# Tuning a nanobody against a fungal CoA-binding protein

The starting design was a 113-residue nanobody, modelled with all three CDR loops against a CoA-binding domain-containing protein from Agaricomycetes.

Target sequence: MQQAIKKTFLSSPAFAVVGASKDQSKWGTKVLQWYKARDYKVTPVHPVEPELEGIPAVKTLADLPNPSQTSVSVITPAPITLKLLQQAKELNVPALWLQPGTFDNDVTSFIETSGLKDRVIYGGHQCILVEGDGIRSNL

Starting nanobody: DVQLVESGGGLVQPGGSLRLSCAASESISSFNFMAWYRQGPGEQRELVAVIDSSGIAYYADSVKGRFTISRDNAKNMVYLLMSNLRPEDTAVYYCNRLDEKPWGQGTQVTVSS

Folding the sequences together gives this model.
Amino acid sequence: MQQAIKKTFLSSPAFAVVGASKDQSKWGTKVLQWYKARDYKVTPVHPVEPELEGIPAVKTLADLPNPSQTSVSVITPAPITLKLLQQAKELNVPALWLQPGTFDNDVTSFIETSGLKDRVIYGGHQCILVEGDGIRSNL
Amino acid sequence: DVQLVESGGGLVQPGGSLRLSCAASESISSFNFMAWYRQGPGEQRELVAVIDSSGIAYYADSVKGRFTISRDNAKNMVYLLMSNLRPEDTAVYYCNRLDEKPWGQGTQVTVSS
């Protein structure tokens, strides 16, 4: 995946995490903690929880304060990921990072046919927890 | 609390290799993640490698192609095989369940000519 998209992703003034929960042992929660520990402006997106990791949550991407200036980390099953990408396209989300295991052929096909390919990090084992700090130091 | 004891550190020349070991006090077969972190002098602790319960490994860019994380659930061991070591790899290395307390004492790796 292109290094340029990863730089664009981390250059946004705000971030969102879809797929965090109250379970401290899950990928999504570890990603939310990663942003929090680095003092990023991060918002969890969750259909029912009013807050996660001490941060107020919103129910959908549309409920974010400024979706078009918010990069989105995605840690969801592939059918949910597909719906999120459709919403993100309509909201002009500048970049999305799909963590490993969040995409299938339908997700990949949508990214490649809908004009999102230059804004989405997907495929392989690309993980912000291990890559994010290296990218930050080169911004 | 799970006790994690790191070992295998030492002094090595640039280009050399070391294998770090992490012994767990309980079965690790149910742990979603095992990880190696490192902390250089005056630096924050950084994540260098993660292995999930399926055995899939994830690496920081600074160590990709040089480090290999593995787990042996039968022995309750996690390993970090480090090759082609560089002076910037000098750090205390810690094994962890992905940023969960308690932290072990770590094992010192020093890469110096």

Nothing was measured in a lab: the structures and the verdict on each variant all came from computer prediction. Residues are numbered sequentially along each chain, not by an antibody scheme.

In CDR1, Asn32 hydrogen-bonded to the target's Ser25, while Phe33 lay against target Lys26 and Trp27. In CDR2, Ile56 rested on target His125, and Tyr58 spread across target Trp27, Pro100, His125, Cys127 and Val130. CDR3 held the target's Lys30 through Leu98 and Glu100. From the framework, Leu47 met target Leu129 and Val130, and Asp61 sat near the like charge of target Glu131.

Each variant was built on the running best and compared with it, beginning with this design.

## 1. Y59W

For Y59W, the predicted binding verdict was strongly unfavorable. Tyr59 in CDR2 had only grazed the target's Val130 and Glu131, and with tryptophan there the nanobody could not be placed reliably. The larger ring may have been hard to accommodate, but such light contacts do not explain so large a loss.

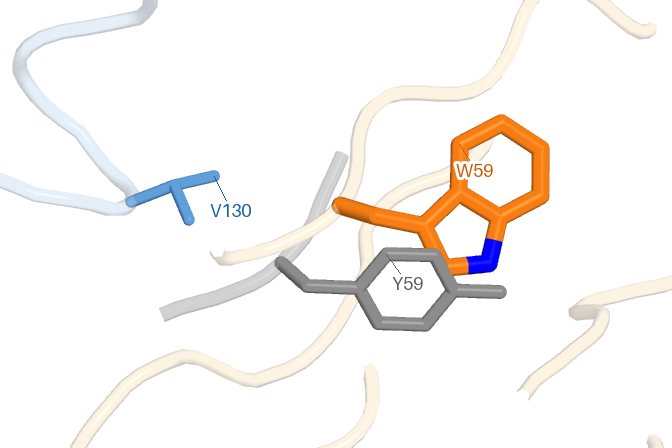
Y59W beside target Val130, with the old side chain in gray, the new one in orange and the target in blue. Only one of the repeated predictions is pictured each time, with dashes for its possible hydrogen bonds; the description keeps to bonds found in a majority of the models.

## 2. R97D

The short version for R97D: much worse predicted binding. Arg97 in CDR3 made only glancing contact with target Lys30, yet the variant had no dependable binding position. An acid near a lysine might look attractive, but the arginine may have mattered more for supporting its own loop.

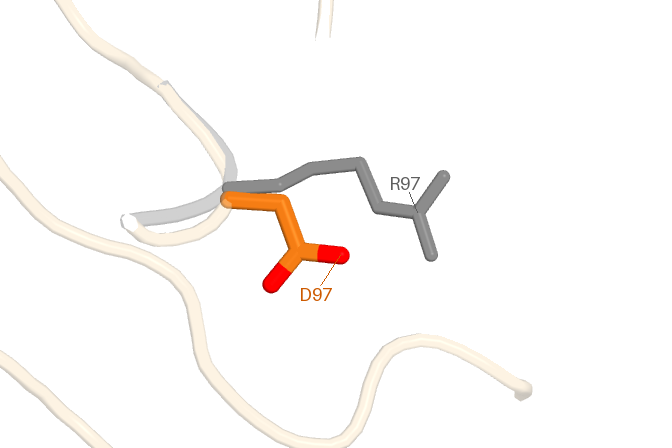
R97D laid onto the earlier design's pose, with no target residue close enough to be drawn.

## 3. Y58Q

Following Y58Q, predicted binding to the target was reduced. The CDR2 tyrosine had covered target Trp27, Pro100, His125, Cys127 and Val130, whereas glutamine left the docking uncertain. That patch is largely nonpolar, so a flexible side chain ending in a polar amide was probably a poor match.

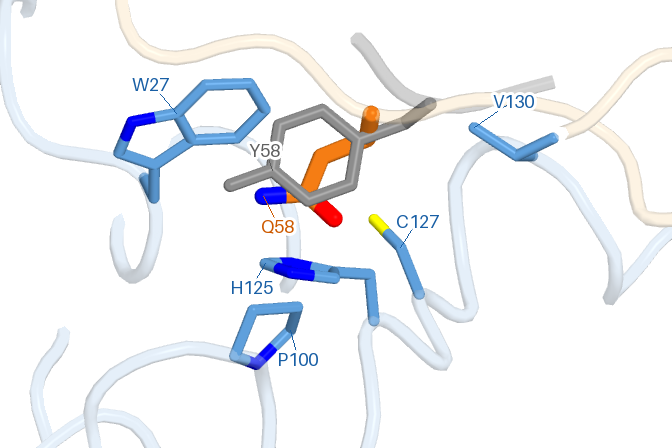
Y58Q among target Trp27, Pro100, His125, Cys127 and Val130.

## 4. D99E

Due to D99E, the modelled interaction was undermined. Asp99 in CDR3 had just brushed target Lys30, and the glutamate version yielded no trustworthy complex. The mutation kept the negative charge and added a carbon of reach, which suggests that extending an acid here offered nothing useful.

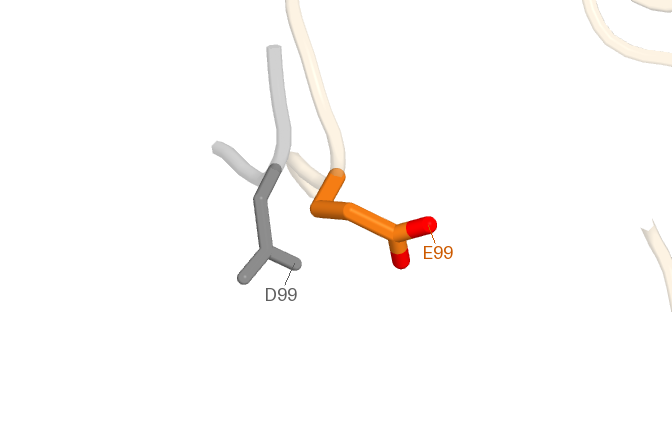
D99E, with no target residue near enough to show.

## 5. E100D

With E100D included, the binder was expected to underperform the running best. Glu100 in CDR3 had formed a salt bridge with target Lys30, and the model was unsure where the aspartate variant sat. Aspartate carries the same charge on a shorter arm, so it may have struggled to reach the lysine.

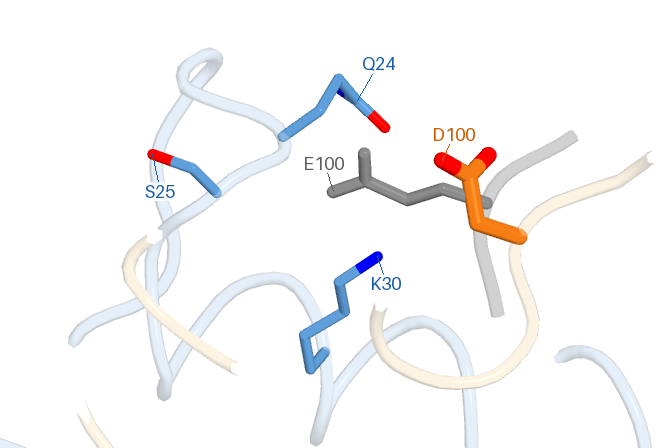
E100D with target Gln24, Ser25 and Lys30.

## 6. F33Y+Y58Q

The computed verdict on F33Y+Y58Q was strongly unfavorable. Binder Phe33 had leaned on target Lys26 and Trp27, and binder Tyr58 on the patch around target Cys127. With both changed, no convincing arrangement emerged. Y58Q alone had cost less, hinting that the added hydroxyl in CDR1 did further harm, although F33Y was not tested by itself.

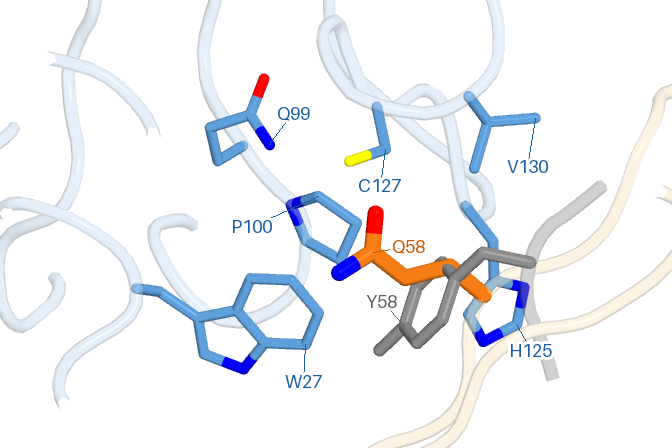
The Y58Q mutation of this pair, with target Trp27, Gln99, Pro100, His125, Cys127 and Val130.

## 7. F33V

In short, F33V was predicted to bind much worse. Replacing the CDR1 ring that lay against target Lys26 and Trp27 left the nanobody without a clear seat. Valine is also hydrophobic, but it is short and branches close to the backbone, so it probably could not span the same gap.

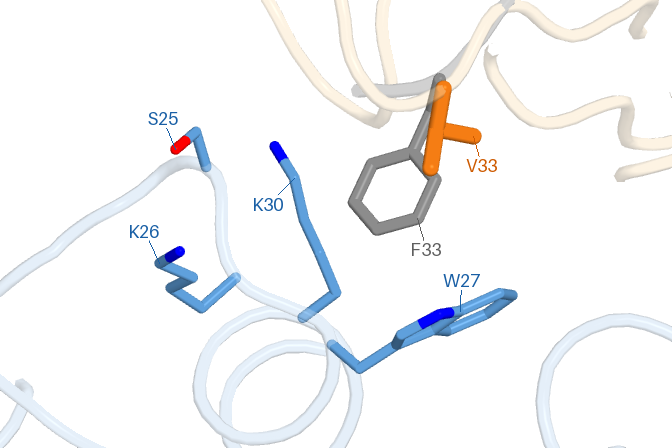
F33V superimposed on the earlier design's pose, near target Ser25, Lys26, Trp27 and Lys30.

## 8. I56P

After I56P, modelled binding was weaker. Ile56 had rested against target His125, while the proline variant's placement was too uncertain to read contacts from. Proline restricts the backbone and removes its amide hydrogen, so the cost could have come from a distorted CDR2 as well as from lost packing.

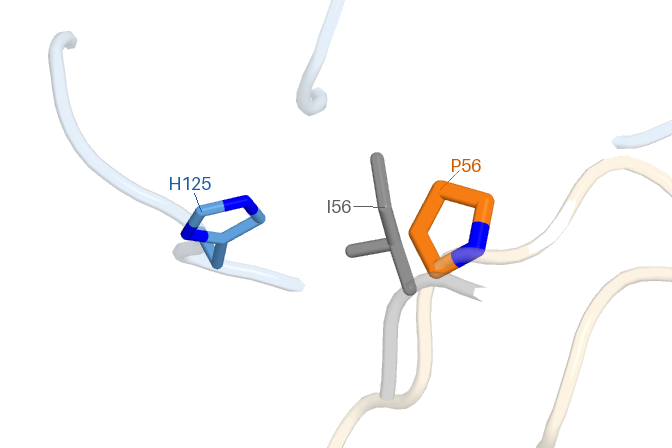
I56P next to target His125.

## 9. L98D

Because of L98D, the predicted interaction was severely undermined. Leu98 in CDR3 had pressed against target Lys30 and hydrogen-bonded to it through the binder's backbone. Aspartate gave no reliable complex. Lysine has a long hydrocarbon stem beneath its charge, and leucine likely suited that stem better than a short acid could. The starting design remained the running best.

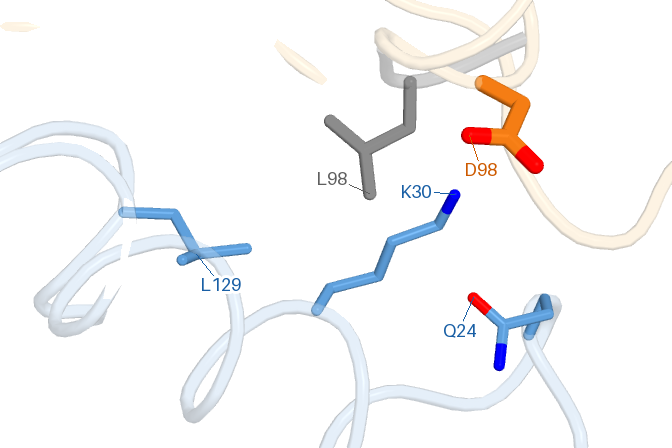
L98D laid onto the earlier design's pose, with target Gln24, Lys30 and Leu129.

## 10. D99Q

As long as it carried D99Q, the binder was predicted to outbind the running best. Where Asp99 had hardly reached target Lys30, the new CDR3 glutamine hydrogen-bonded to that residue's backbone and to the target's Gln33, both in a helix.

Glutamate, which is about as long, had fared worse than aspartate, so the gain probably came from the neutral amide, which can donate hydrogen bonds as well as accept them. D99Q was carried forward.

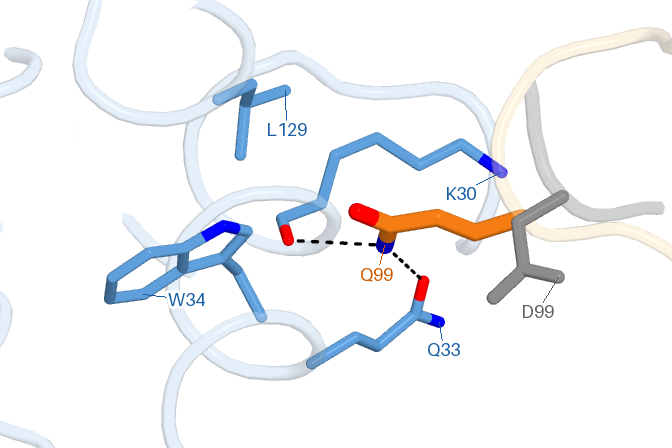
D99Q with target Lys30, Gln33, Trp34 and Leu129.

## 11. F33Q+Y58L

For F33Q+Y58L, the predicted binding verdict was strongly favorable. In the running best, binder Phe33 had lain against target Lys26, Trp27 and Lys30. Its glutamine replacement kept the packing with Trp27 and Lys30 and added a hydrogen bond to the backbone of target Ser25. In CDR2, Tyr58 had covered target Trp27, Pro100, His125 and Val130, while the smaller Leu58 settled against His125 and Cys127.

The effects spread. Binder Asp52 now touched target Trp27 and hydrogen-bonded to it, although binder Asn32 kept only its bond to the backbone of target Ser25, and binder Leu98 lost contact with target Leu129. Removing the rings may have let the loops fit more closely around the tryptophan, but this variant could not separate the mutations' contributions. Both joined D99Q in the running best.

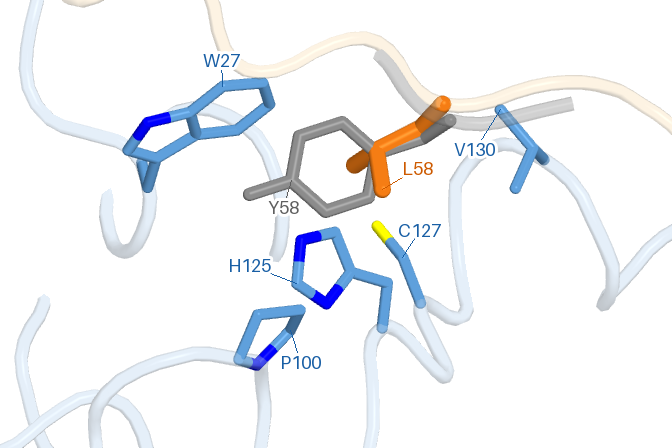
The Y58L mutation of this pair, with target Trp27, Pro100, His125, Cys127 and Val130.

## 12. L58F

The short version for L58F: much weaker expected binding. Phenylalanine kept leucine's contacts with target His125 and Cys127 and added Trp27, Pro100 and Val130. Over in CDR3, however, Leu98 came away from target Trp27, and Gln99 lost its hydrogen bonds to target Lys30 and Gln33. The ring seems to have gained local packing by shifting the nanobody at the expense of another loop.

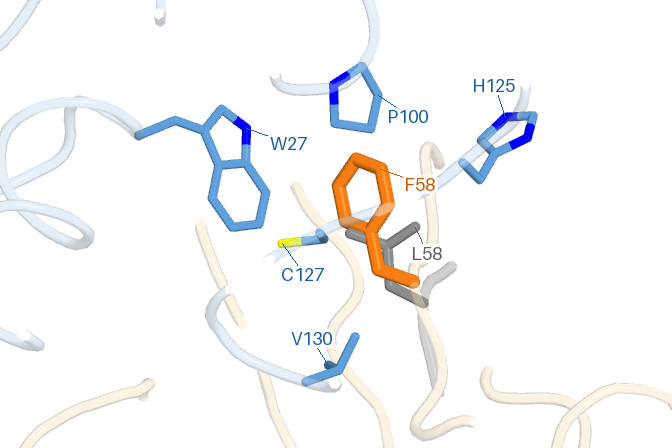
L58F among target Trp27, Pro100, His125, Cys127 and Val130.

## 13. Q33F+Q99L

Following Q33F+Q99L, predicted binding was sharply reduced. The binder's Gln33 had hydrogen-bonded to the backbone of target Ser25, and its Gln99 to target Lys30 and Gln33. Neither replacement side chain can form such bonds, and the model found no secure placement. Losing those polar links is a plausible cause, though the blame cannot be assigned to either mutation alone.

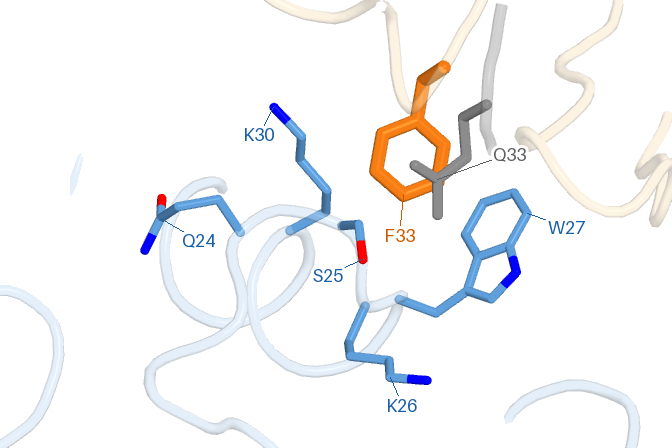
The Q33F mutation of this pair, with target Gln24, Ser25, Lys26, Trp27 and Lys30.

## 14. D52S

Due to D52S, the computed interaction was greatly weakened. Asp52 in CDR2 had both nestled against target Trp27 and hydrogen-bonded to it, and with serine the docking became doubtful. A carboxylate is a good acceptor for tryptophan's ring NH, and the shorter, neutral serine probably could not stand in for it.

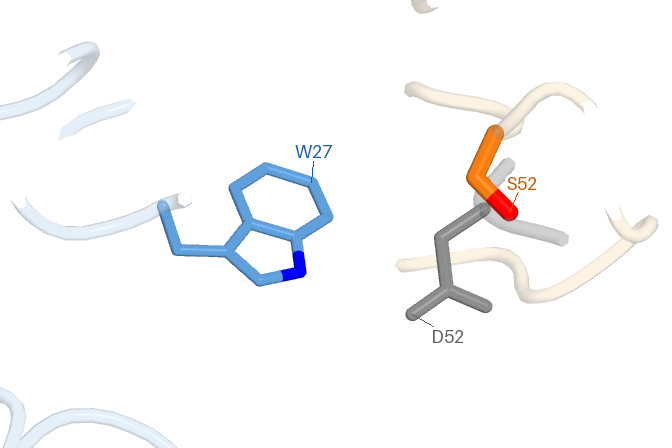
D52S beside target Trp27.

## 15. L58Y

With L58Y included, the binder was predicted to fall far short of the running best. Restoring tyrosine in place of the leucine that lay on target His125 and Cys127 left no well-defined complex. Together with L58F, this indicated that leucine mattered in its own right once the binder had Gln33, perhaps because an aromatic ring was too bulky for that arrangement.

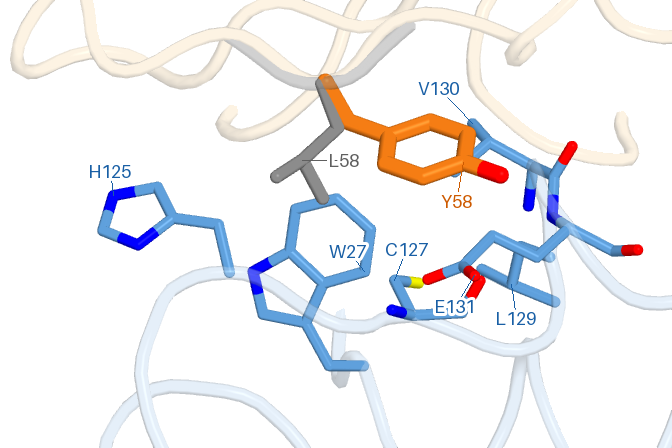
L58Y superimposed on the earlier design's pose, with target Trp27, His125, Cys127, Leu129, Val130 and Glu131.

## 16. R97N

The modelled binding verdict on R97N was strongly unfavorable. Binder Arg97 still only skimmed target Lys30, yet the asparagine variant could not be positioned with any certainty. Both an acidic and a neutral replacement had now been costly. Target contacts do not account for this, and a structural role in CDR3 remains a guess.

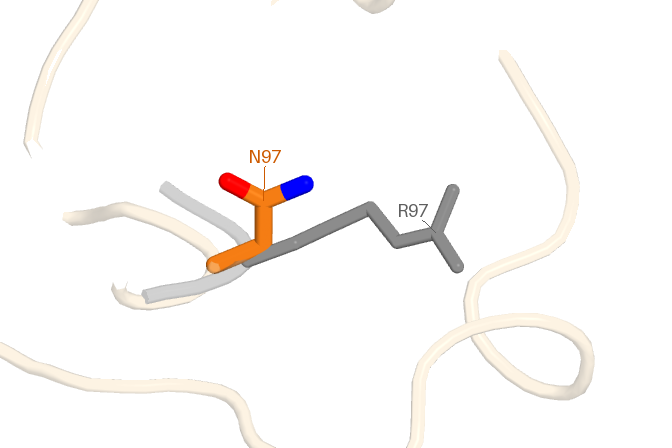
R97N, with no target residue close enough to appear.

## 17. Q99Y

In short, Q99Y was predicted to bind much worse. The binder's glutamine had hydrogen-bonded to the backbone of target Lys30 and to target Gln33. Tyrosine instead lay against target Lys30, Trp34 and Leu129, while neighboring binder Leu98 lost its contact with target Trp27. The new packing apparently could not repay the lost bonds and the disturbance next door.

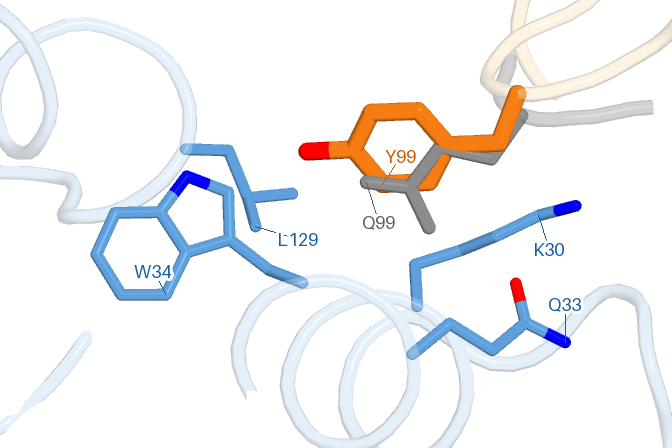
Q99Y with target Lys30, Gln33, Trp34 and Leu129.

## The final design and what this target wants

The best design overall carried F33Q+Y58L+D99Q. It was predicted to bind far better than the starting nanobody, and its interface was modelled with confidence.

Final nanobody: DVQLVESGGGLVQPGGSLRLSCAASESISSFNQMAWYRQGPGEQRELVAVIDSSGIALYADSVKGRFTISRDNAKNMVYLLMSNLRPEDTAVYYCNRLQEKPWGQGTQVTVSS

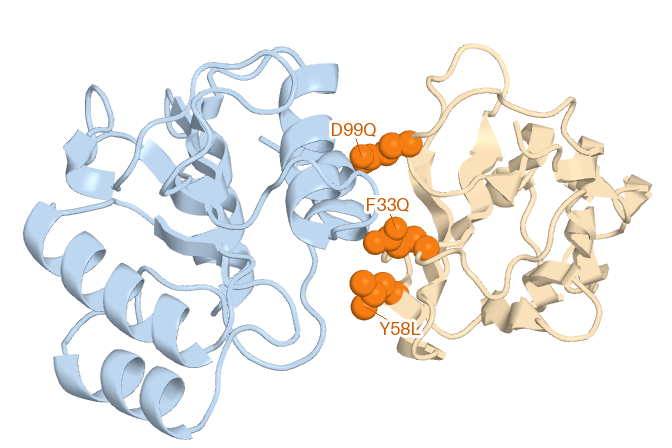
The whole final complex, with the target in pale blue, the binder in pale orange and the side chains that differ from the start as orange spheres.

The predictions favor a binder that surrounds the target's Trp27 and Lys30 with both packing and well-placed polar groups. Around the tryptophan, that means a nonpolar Val50 and a hydrogen-bond acceptor at Asp52. Around the lysine, it means a hydrophobic Leu98, which also touches the tryptophan, and an acid with the reach of Glu100.

On either side, the predictions favor neutral amides: binder Asn32 and Gln33 for the backbone of target Ser25, and binder Gln99 for the helix bearing target Lys30 and Gln33. The glutamine at binder position 33 showed a benefit only together with Leu58, a medium-sized aliphatic residue against target His125 and Cys127. Binder Leu47, which was never varied, covers target Leu129 and Val130.

The changes to avoid in the binder, by the same predictions, are shortening the side chains at 52 or 100, putting valine at 33 or proline at 56, placing acids at 98 or 99, and adding aromatic bulk at 58 or 99 in the final arrangement. Its Tyr59 and Arg97 are also best kept: they hardly met the target, yet every replacement tried there was predicted to bind far worse.